Antibody recognition of an Enterococcus acylphosphatase

The site considered here, on an acylphosphatase from Enterococcus, poses a mixed chemical problem. Positively charged side chains lie close to aromatic rings and to loops whose backbone groups are open to hydrogen bonding. A binder has to cover the nonpolar surface while compensating the polar groups for the water it displaces.

Target sequence: MKMHLNVTGRVQGVGFRYTTYQIAIEIGLTGTVKNEDDGSVTIEAVGTKEQLDEFLEKLNKPKNSFARVDHIQQYEDPSITDFKQFKVVY

Starting antibody Fv: VH: EVQLVESGGGLVQPGGSLRLSCAASGFTISSYPMTWVRQAPGKGLEWVSVIFIDGGTSYADSVKGRFTISRHNSKNTLFLQMNSLRAEDTAVYYCARMEDPMGMDVWGQGTTVTVSS VL: DIQMTQSPSSLSASVGDRVTITCRASQSVYNFLNWYQQKPGKAPKLLIFAASNLQTGAPSRFSGSGSGTDFTLTISSLQPEDFATYYCQQPSKNDKITFGQGTKLEIK

Folding the sequences together gives this model.
């Protein structure tokens, strides 16, 4: 299953990409996480439905109190390439 | 080439006001959380305030209600307005940039504030 | 509120020694813990971020470990330029940024 996520809120400069990377590694997802110029964070994630459901649950509850997730726009995107690992894109 | 330079420190009486400036070069301050950290003579580091990319702010309890952090994006400059100054506010004040994942990776050289009668 | 307690407050060591400095948080900070080095008259310098990641440009003899409440900074072989004060810092718990009280490392 290949998912495109766009996360809005206070998510840049508060460790969110690093936290996203850690969650993805713990679950076993592949993909990318990237800061966008509009202040949002875009994630492309590949895994099972169960893995992606767990990922979304953990993303919505950031452990860093300065980070705040306001909204996660999500959709399945079959055009997402297969990844060998999960990377932070700069 | 990334640099922060503080200014505006000086001698001020208790109850007085002072405005610190922090000029940034080599990066855009609105793209990073920016912080103030102070150090009293012979003491450790104490966080003062942060302004996040979205413009939200947070303050240490010891300065809440007296200090205001702000930025002027077109001037690429961070400010700390300090009101109702007390002797315990005497310190070197540093500005710093926060970089993901939340390290203070660039610091200025500091500006000294002395609050004394 | 969260307290960050470093141990020891000061220590003396010789060039070549293995040095260990600890930091304890009064509440879990997960892995959100940074280490800074400060030399007299200078601004602090980031060494370690997120408990165990070496900052670009920091010497490889520095390492960090731990999670939750107990963290360690290690210098594998002390060099003359490592005599400084070291601070741990949590960057976000309870809407606060908190430093430890510092550990002064002196030459023996």
């Amino acid at each position: 299953m290949k998912m495109h996520l766009n996360v809005t809120g206070r998510v840049q400069g508060v460790g969110f990409r690093y936290t996203t990377y850690q969650i993805a590694i713990e679950i076993g997802l592949t993909g990318t996480v990237k800061n966008e110029d509009d202040g949002s964070v875009t994630i492309e994630a590949v895994g099972t439905k169960e893995q992606l459901d767990e990922f979304l649950e953990k993303l919505n509850k950031p452990k860093n109190s300065f980070a705040r997730v306001d909204h996660i726009q999500q959709y399945e995107d079959p055009s997402i390439t297969d990844f060998k690992q999960f990377k932070v894109v700069y | 080439e990334v640099q922060l330079v503080e200014s505006g420190g000086g001698l001020v009486q208790p109850g007085g006001s002072l405005r610190l400036s922090c000029a940034a070069s080599g990066f855009t301050i609105s793209s990073y959380p920016m912080t103030w950290v102070r150090q009293a003579p012979g003491k450790g580091l104490e966080w003062v305030s942060v302004i996040f990319i979205d413009g939200g702010t947070s303050y240490a309890d010891s300065v809440k209600g007296r200090f205001t952090i702000s930025r002027h994006n077109s001037k690429n400059t961070l400010f700390l307005q300090m009101n109702s100054l007390r002797a315990e506010d005497t310190a070197v004040y540093y500005c710093a940039r926060m970089e993901d994942p939340m390290g203070m990776d660039v610091w200025g050289q500091g500006t000294t504030v002395t609050v004394s009668s | 509120d969260i307290q960050m307690t470093q141990s020891p407050s000061s220590l003396s060591a010789s060039v070549g020694d293995r040095v260990t400095i600890t930091c304890r948080a009064s509440q879990s900070v997960y892995n959100f813990l940074n280490w800074y080095q400060q030399k007299p008259g200078k601004a602090p310098k980031l060494l370690i971020f997120a408990a165990s990641n070496l900052q670009t440009g920091a010497p490889s003899r520095f390492s960090g470990s731990g999670s939750g409440t107990d963290f360690t900074l290690t210098i594998s072989s002390l060099q003359p330029e490592d005599f400084a004060t070291y601070y741990c810092q949590q960057p976000s718990k309870n809407d606060k940024i908190t430093f430890g009280q510092g550990t002064k490392l002196e030459i023996k």

None of these binders has been made or assayed, and all structures and binding effects are predictions. Heavy- and light-chain residues carry the prefixes H: and L:, while target residues have none. Numbering runs sequentially along each chain, not by an antibody convention. Each trial mutates the current lead, initially the starting Fv, and is judged against it.

1. L:N31D places a carboxylate in CDR-L1, where the asparagine hydrogen-bonds to Y18 on a target helix. The mutation is predicted to be beneficial and enters the current lead. The aspartate keeps the bond to Y18, packs against that residue and also bonds to Q22. A charged acceptor of nearly the same shape probably suits these neighboring donors better than the amide does.

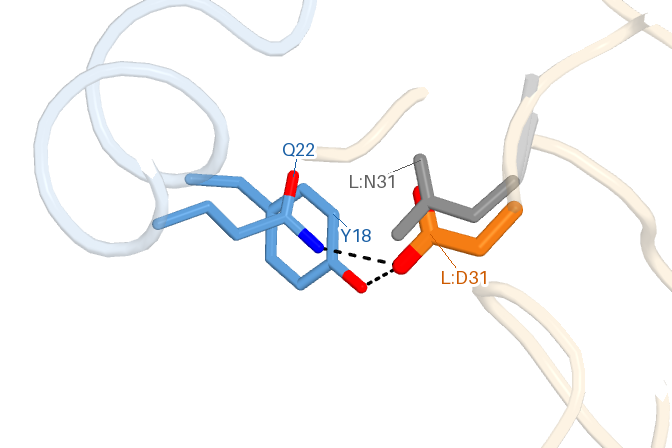
L:N31D beside Y18 and Q22, with the old side chain in gray, the new one in orange and target residues in blue. Throughout, dashed lines are the polar contacts of just the one model drawn; only those that persist from model to model count as bonds in the text.

2. L:F32I exchanges the adjacent aromatic ring, which rests against Y18 and N64, for a branched aliphatic group. This is computed to be strongly unfavorable. Isoleucine only grazes Y18, T19 and N64, and L:D31 loses its hold on Y18. Branching near the backbone may fit poorly here, although the lost contacts need not be what causes the penalty.

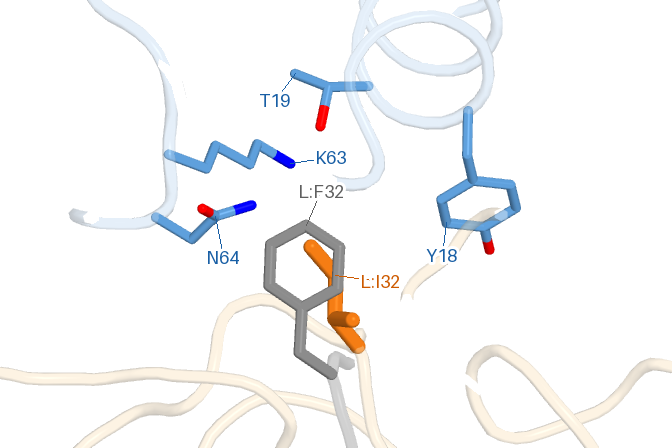
L:F32I with target residues Y18, T19, K63 and N64.

3. H:F52Y adds a hydroxyl to the CDR-H2 ring that lies against R10, V14 and F66. The addition is predicted to be highly deleterious. The variant cannot be placed reliably on the target, so its contacts are unknown. One possibility is that the ring's snug setting offers a hydroxyl neither room nor a partner.

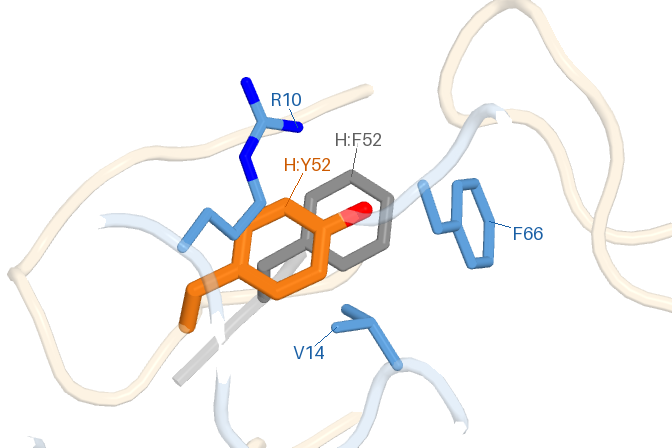
H:F52Y with R10, V14 and F66 of the target.

4. H:D100T removes a charge from CDR-H3. The aspartate forms a salt bridge with R17, touches G13 and hydrogen-bonds to the backbone of V14 and G15. The replacement is computed to be unfavorable. Threonine makes only glancing contact with G15, R17 and Y18, which suggests that this arrangement of backbone amides beside an arginine prefers an anion.

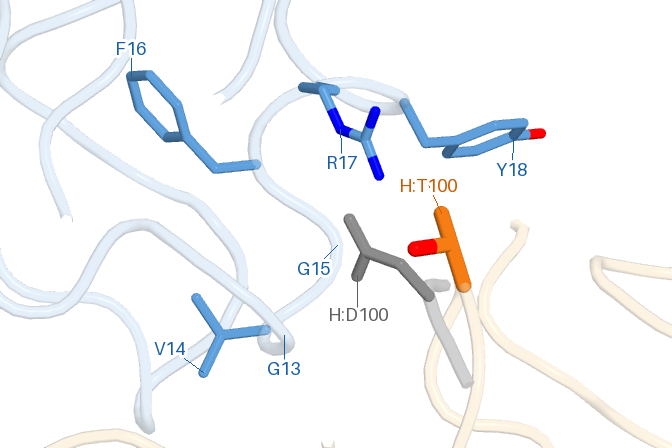
H:D100T and the target segment from G13 to Y18.

5. L:D31S shortens and neutralizes the CDR-L1 side chain that bonds to Y18 and Q22. The effect is predicted to be deleterious, and aspartate stays. Serine has no persistent contact with the target, presumably because its hydroxyl falls short of a helix that both asparagine and aspartate can reach.

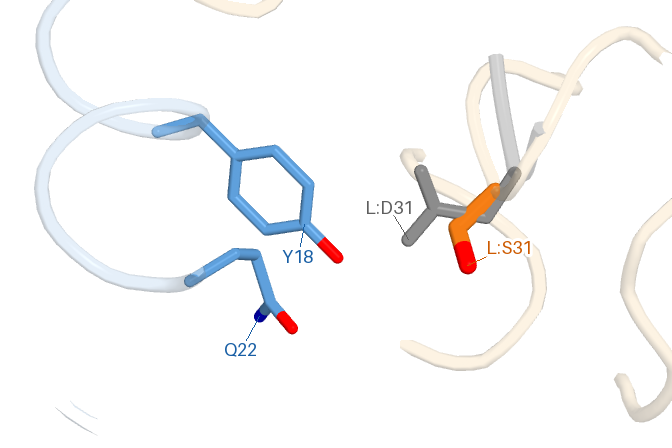
L:D31S shown with Y18 and Q22.

6. H:D54E lengthens a CDR-H2 acid that packs against R10 and pairs with the charges of R10 and R68. The extra methylene is computed to be unfavorable. Glutamate retains the same packing and salt bridges, so the contacts do not explain the result. A longer chain may cost more to hold in position.

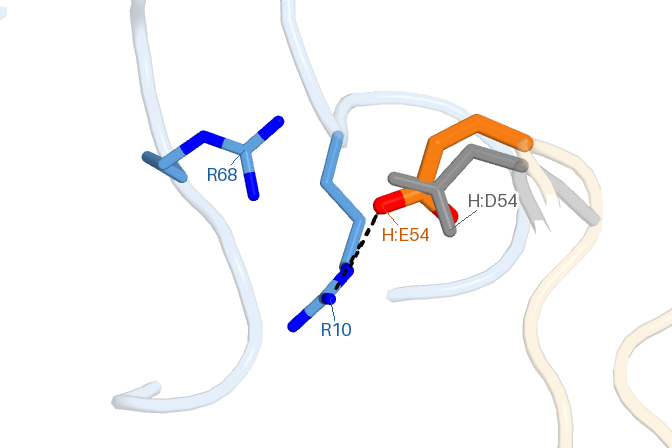
H:D54E with the target arginines R10 and R68.

7. L:Y30N substitutes a small amide for the CDR-L1 tyrosine that leans on K63. The change is predicted to be neutral, and the current lead keeps tyrosine. Asparagine also packs against K63, while L:F32 gains contact with G15. An aromatic ring appears dispensable at this position.

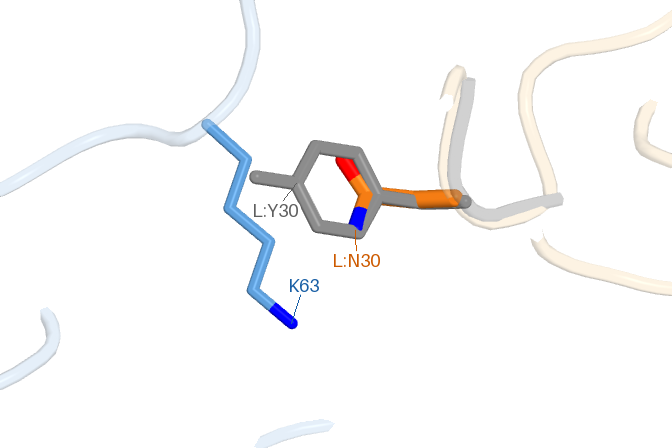
L:Y30N alongside target residue K63.

8. H:G56Q introduces a side chain at a CDR-H2 glycine that only brushes R10. It is computed to be very unfavorable, and no dependable bound arrangement emerges. Glutamine may crowd the interface, or the loop may need a backbone conformation that glycine adopts most easily.

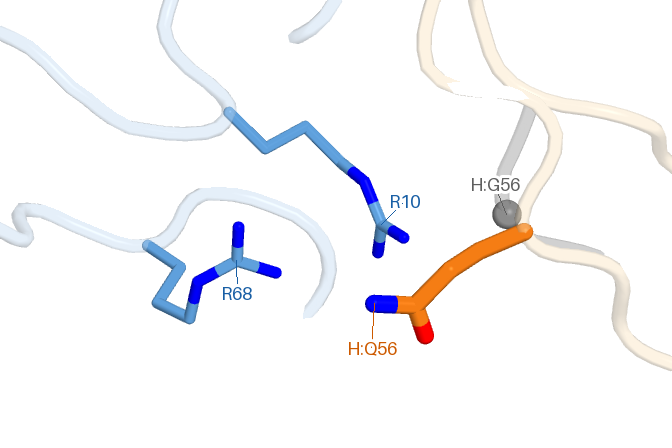
H:G56Q overlaid on the current lead's pose, with R10 and R68.

9. In CDR-H3, H:M102L replaces a flexible methionine that spans V14 and F66. Leucine is predicted to be deleterious. It keeps the contact with V14 but loses F66, which H:V50 now touches, and L:S92 no longer packs against N64. Hydrophobicity alone seems insufficient, with the unbranched chain better able to reach across the patch.

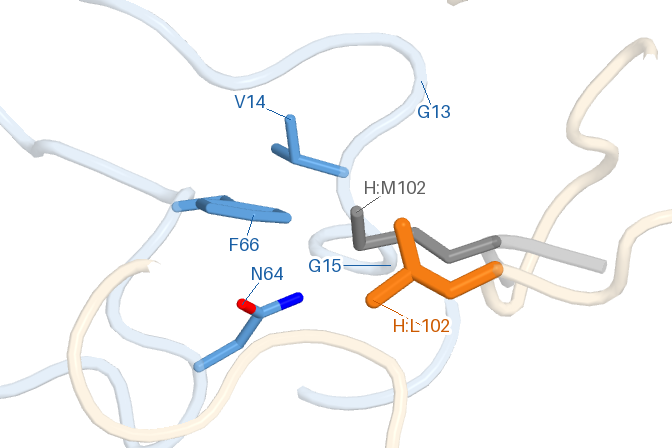
H:M102L among G13, V14, G15, N64 and F66.

10. L:K93Q puts a neutral amide in place of a CDR-L3 lysine that makes marginal contact with S65. The mutation is computed to be favorable and joins L:N31D in the current lead. Glutamine hydrogen-bonds to the backbone of K63. That bond is a likely source of the gain, and removing a positive charge near the target lysine may also help.

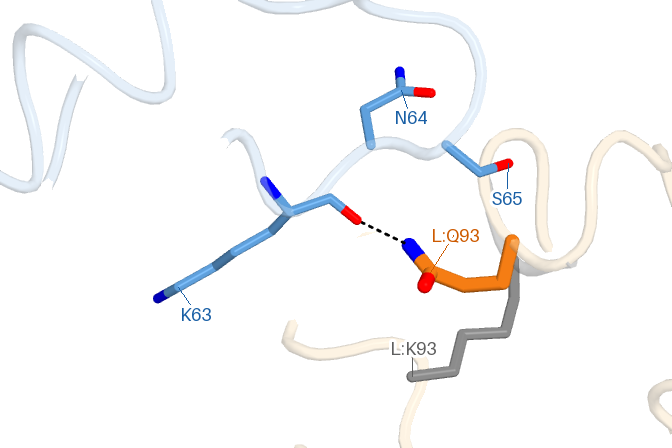
L:K93Q beside K63, N64 and S65.

11. L:Q93H trades that amide, bonded to the K63 backbone, for an imidazole. The exchange is predicted to be deleterious. Histidine loses the bond and merely skims S65, although L:S92 gains packing against F66. The rigid ring probably cannot present a hydrogen-bonding group where glutamine does.

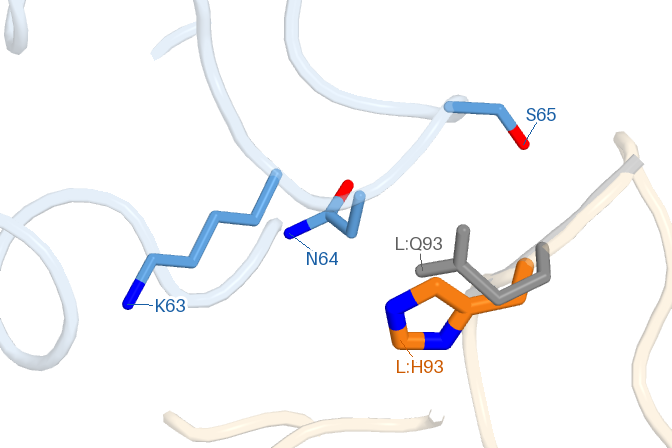
L:Q93H with the target loop from K63 to S65.

12. L:P91Q replaces a CDR-L3 proline that has only faint contact with F66. The result is computed to be severely unfavorable. Glutamine itself scarcely meets N64 and F66. Elsewhere, L:D95 gains contact with F66, but H:M102 loses V14 and F66, and L:S92 loses its packing against N64. Proline plausibly acts indirectly, shaping its own loop and leaving room for CDR-H3.

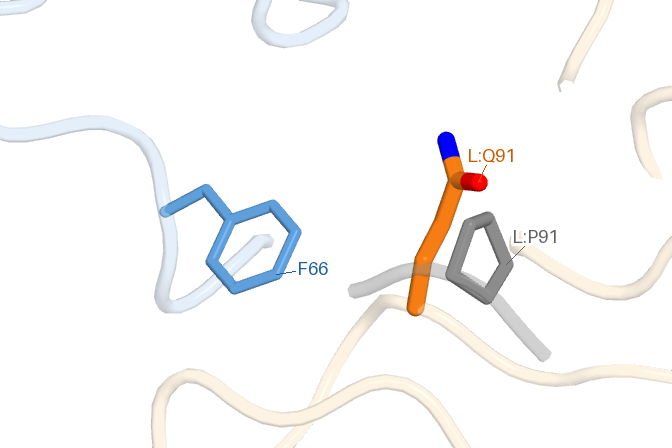
L:P91Q shown with target residue F66.

13. L:D95L makes a CDR-L3 position nonpolar where aspartate bonds to S65 through both its side chain and its backbone. This is predicted to be strongly deleterious. Leucine preserves the backbone bond and packs against S65 and F66, but the side-chain bond disappears. The added packing apparently cannot replace a polar partner for the serine.

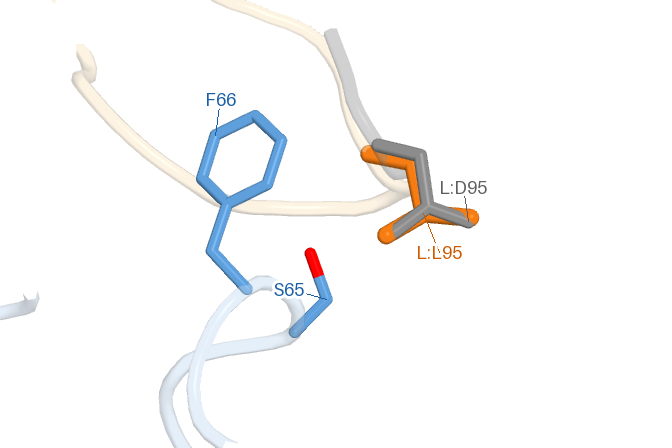
L:D95L next to S65 and F66.

14. L:F32D installs an acid in place of the CDR-L1 ring that contacts Y18 and N64. The substitution is predicted to be neutral and is not carried forward. Aspartate makes no lasting contact with the target, and L:D31 loses its bond and packing with Y18. Isoleucine incurs similar losses with a large penalty, so the contacts do not account for the difference. Easy hydration, or attraction to a positively charged site, may compensate in the case of aspartate.

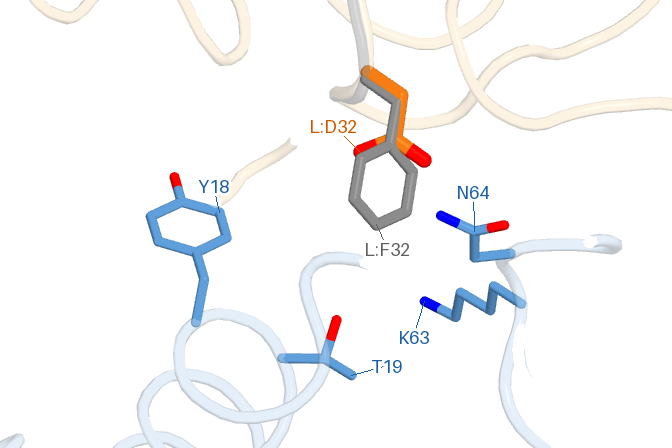
L:F32D with Y18, T19, K63 and N64.

15. L:S92W brings an indole into CDR-L3, where serine sits against N64 and bonds through its backbone to S65. Tryptophan is computed to be highly unfavorable. It packs against N64 and F66 and retains some bonding to S65, but the backbone-to-backbone bond is lost, as is the bond from L:Q93 to K63. Its bulk probably pushes the paired loops out of alignment.

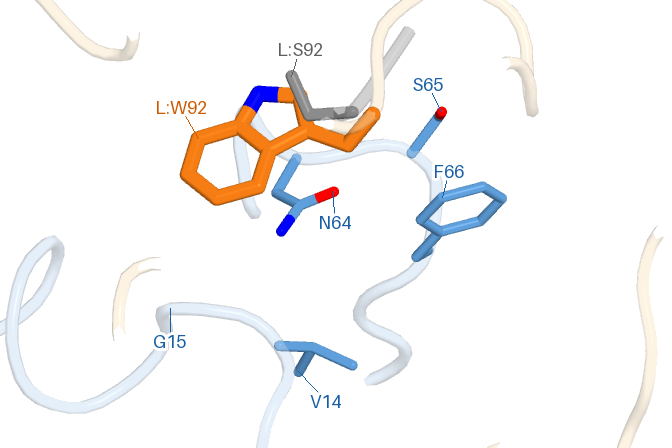
L:S92W among V14, G15, N64, S65 and F66.

16. L:Q93S puts a short hydroxyl side chain in place of the glutamine that bonds to the K63 backbone. The mutation is predicted to be severely deleterious. Serine loses that bond and hardly touches S65. Together with lysine and histidine, it points to a need for glutamine's reach and geometry, though the contacts leave the size of this penalty unexplained.

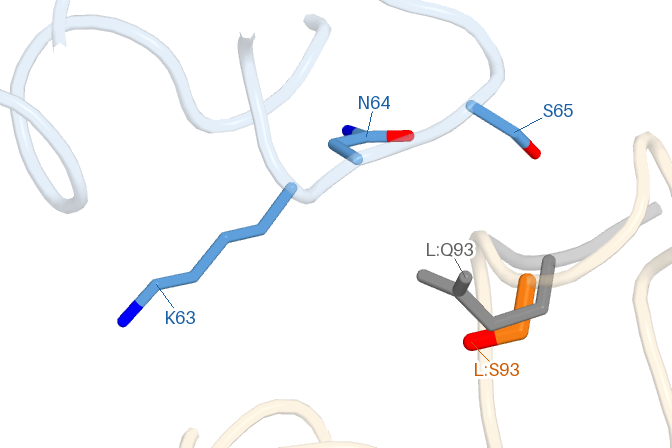
L:Q93S alongside K63, N64 and S65.

17. H:P101L exchanges a CDR-H3 proline lying against Y18 for leucine. The change is predicted to be beneficial and is kept. Leucine still packs against Y18. Its neighbor H:D100 now makes a backbone-to-backbone bond with G15, giving up its side-chain bond to that residue and its contact with G13. Release of the proline's constraint may let the loop settle more comfortably against the target.

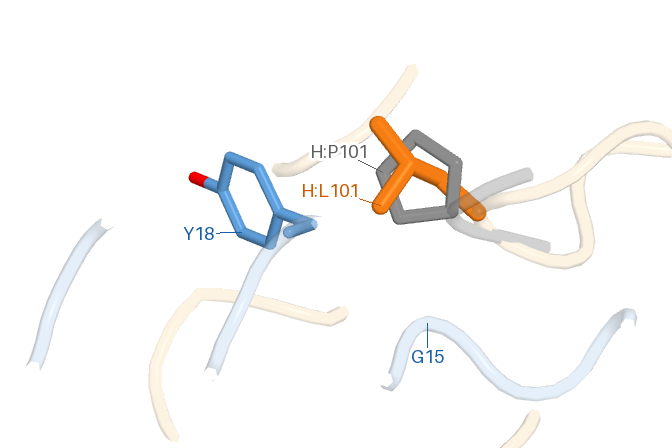
H:P101L with target residues G15 and Y18.

The best design overall is L:N31D + L:K93Q + H:P101L. The combination is computed to be strongly favorable relative to the starting Fv, and its interface is modelled with confidence.

Final sequence: VH: EVQLVESGGGLVQPGGSLRLSCAASGFTISSYPMTWVRQAPGKGLEWVSVIFIDGGTSYADSVKGRFTISRHNSKNTLFLQMNSLRAEDTAVYYCARMEDLMGMDVWGQGTTVTVSS VL: DIQMTQSPSSLSASVGDRVTITCRASQSVYDFLNWYQQKPGKAPKLLIFAASNLQTGAPSRFSGSGSGTDFTLTISSLQPEDFATYYCQQPSQNDKITFGQGTKLEIK

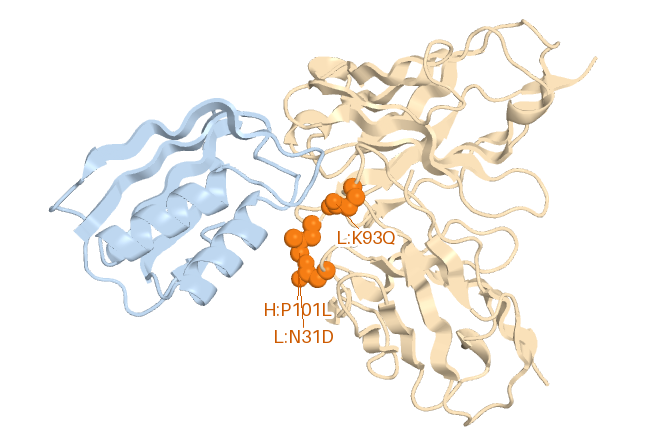
The final complex, with the target in pale blue, the binder in pale orange and the side chains that differ from the start as orange spheres.

The predictions favor a binder that meets this target's charges and hydrogen-bond donors with short acids: H:D54 at R10 and R68, H:D100 at R17, L:D31 at Y18 and Q22, and L:D95 at S65. The nonpolar patch of V14 and F66 is best served, among the residues tried, by the plain ring of H:F52 and the flexible chain of H:M102, while leucine suits H:101 beside Y18. Along the K63 to S65 loop, the preference is for a small residue at L:92 that permits backbone pairing, and for glutamine at L:93.

The same predictions argue against lengthening H:D54, neutralizing the other acids, or trading the hydrogen bonds of CDR-L3 for hydrophobic bulk. H:G56 and L:P91 are worth preserving even though they make little contact. There is more latitude in CDR-L1, where L:30 accepts asparagine and L:32 accepts aspartate, although isoleucine at L:32 is to be avoided.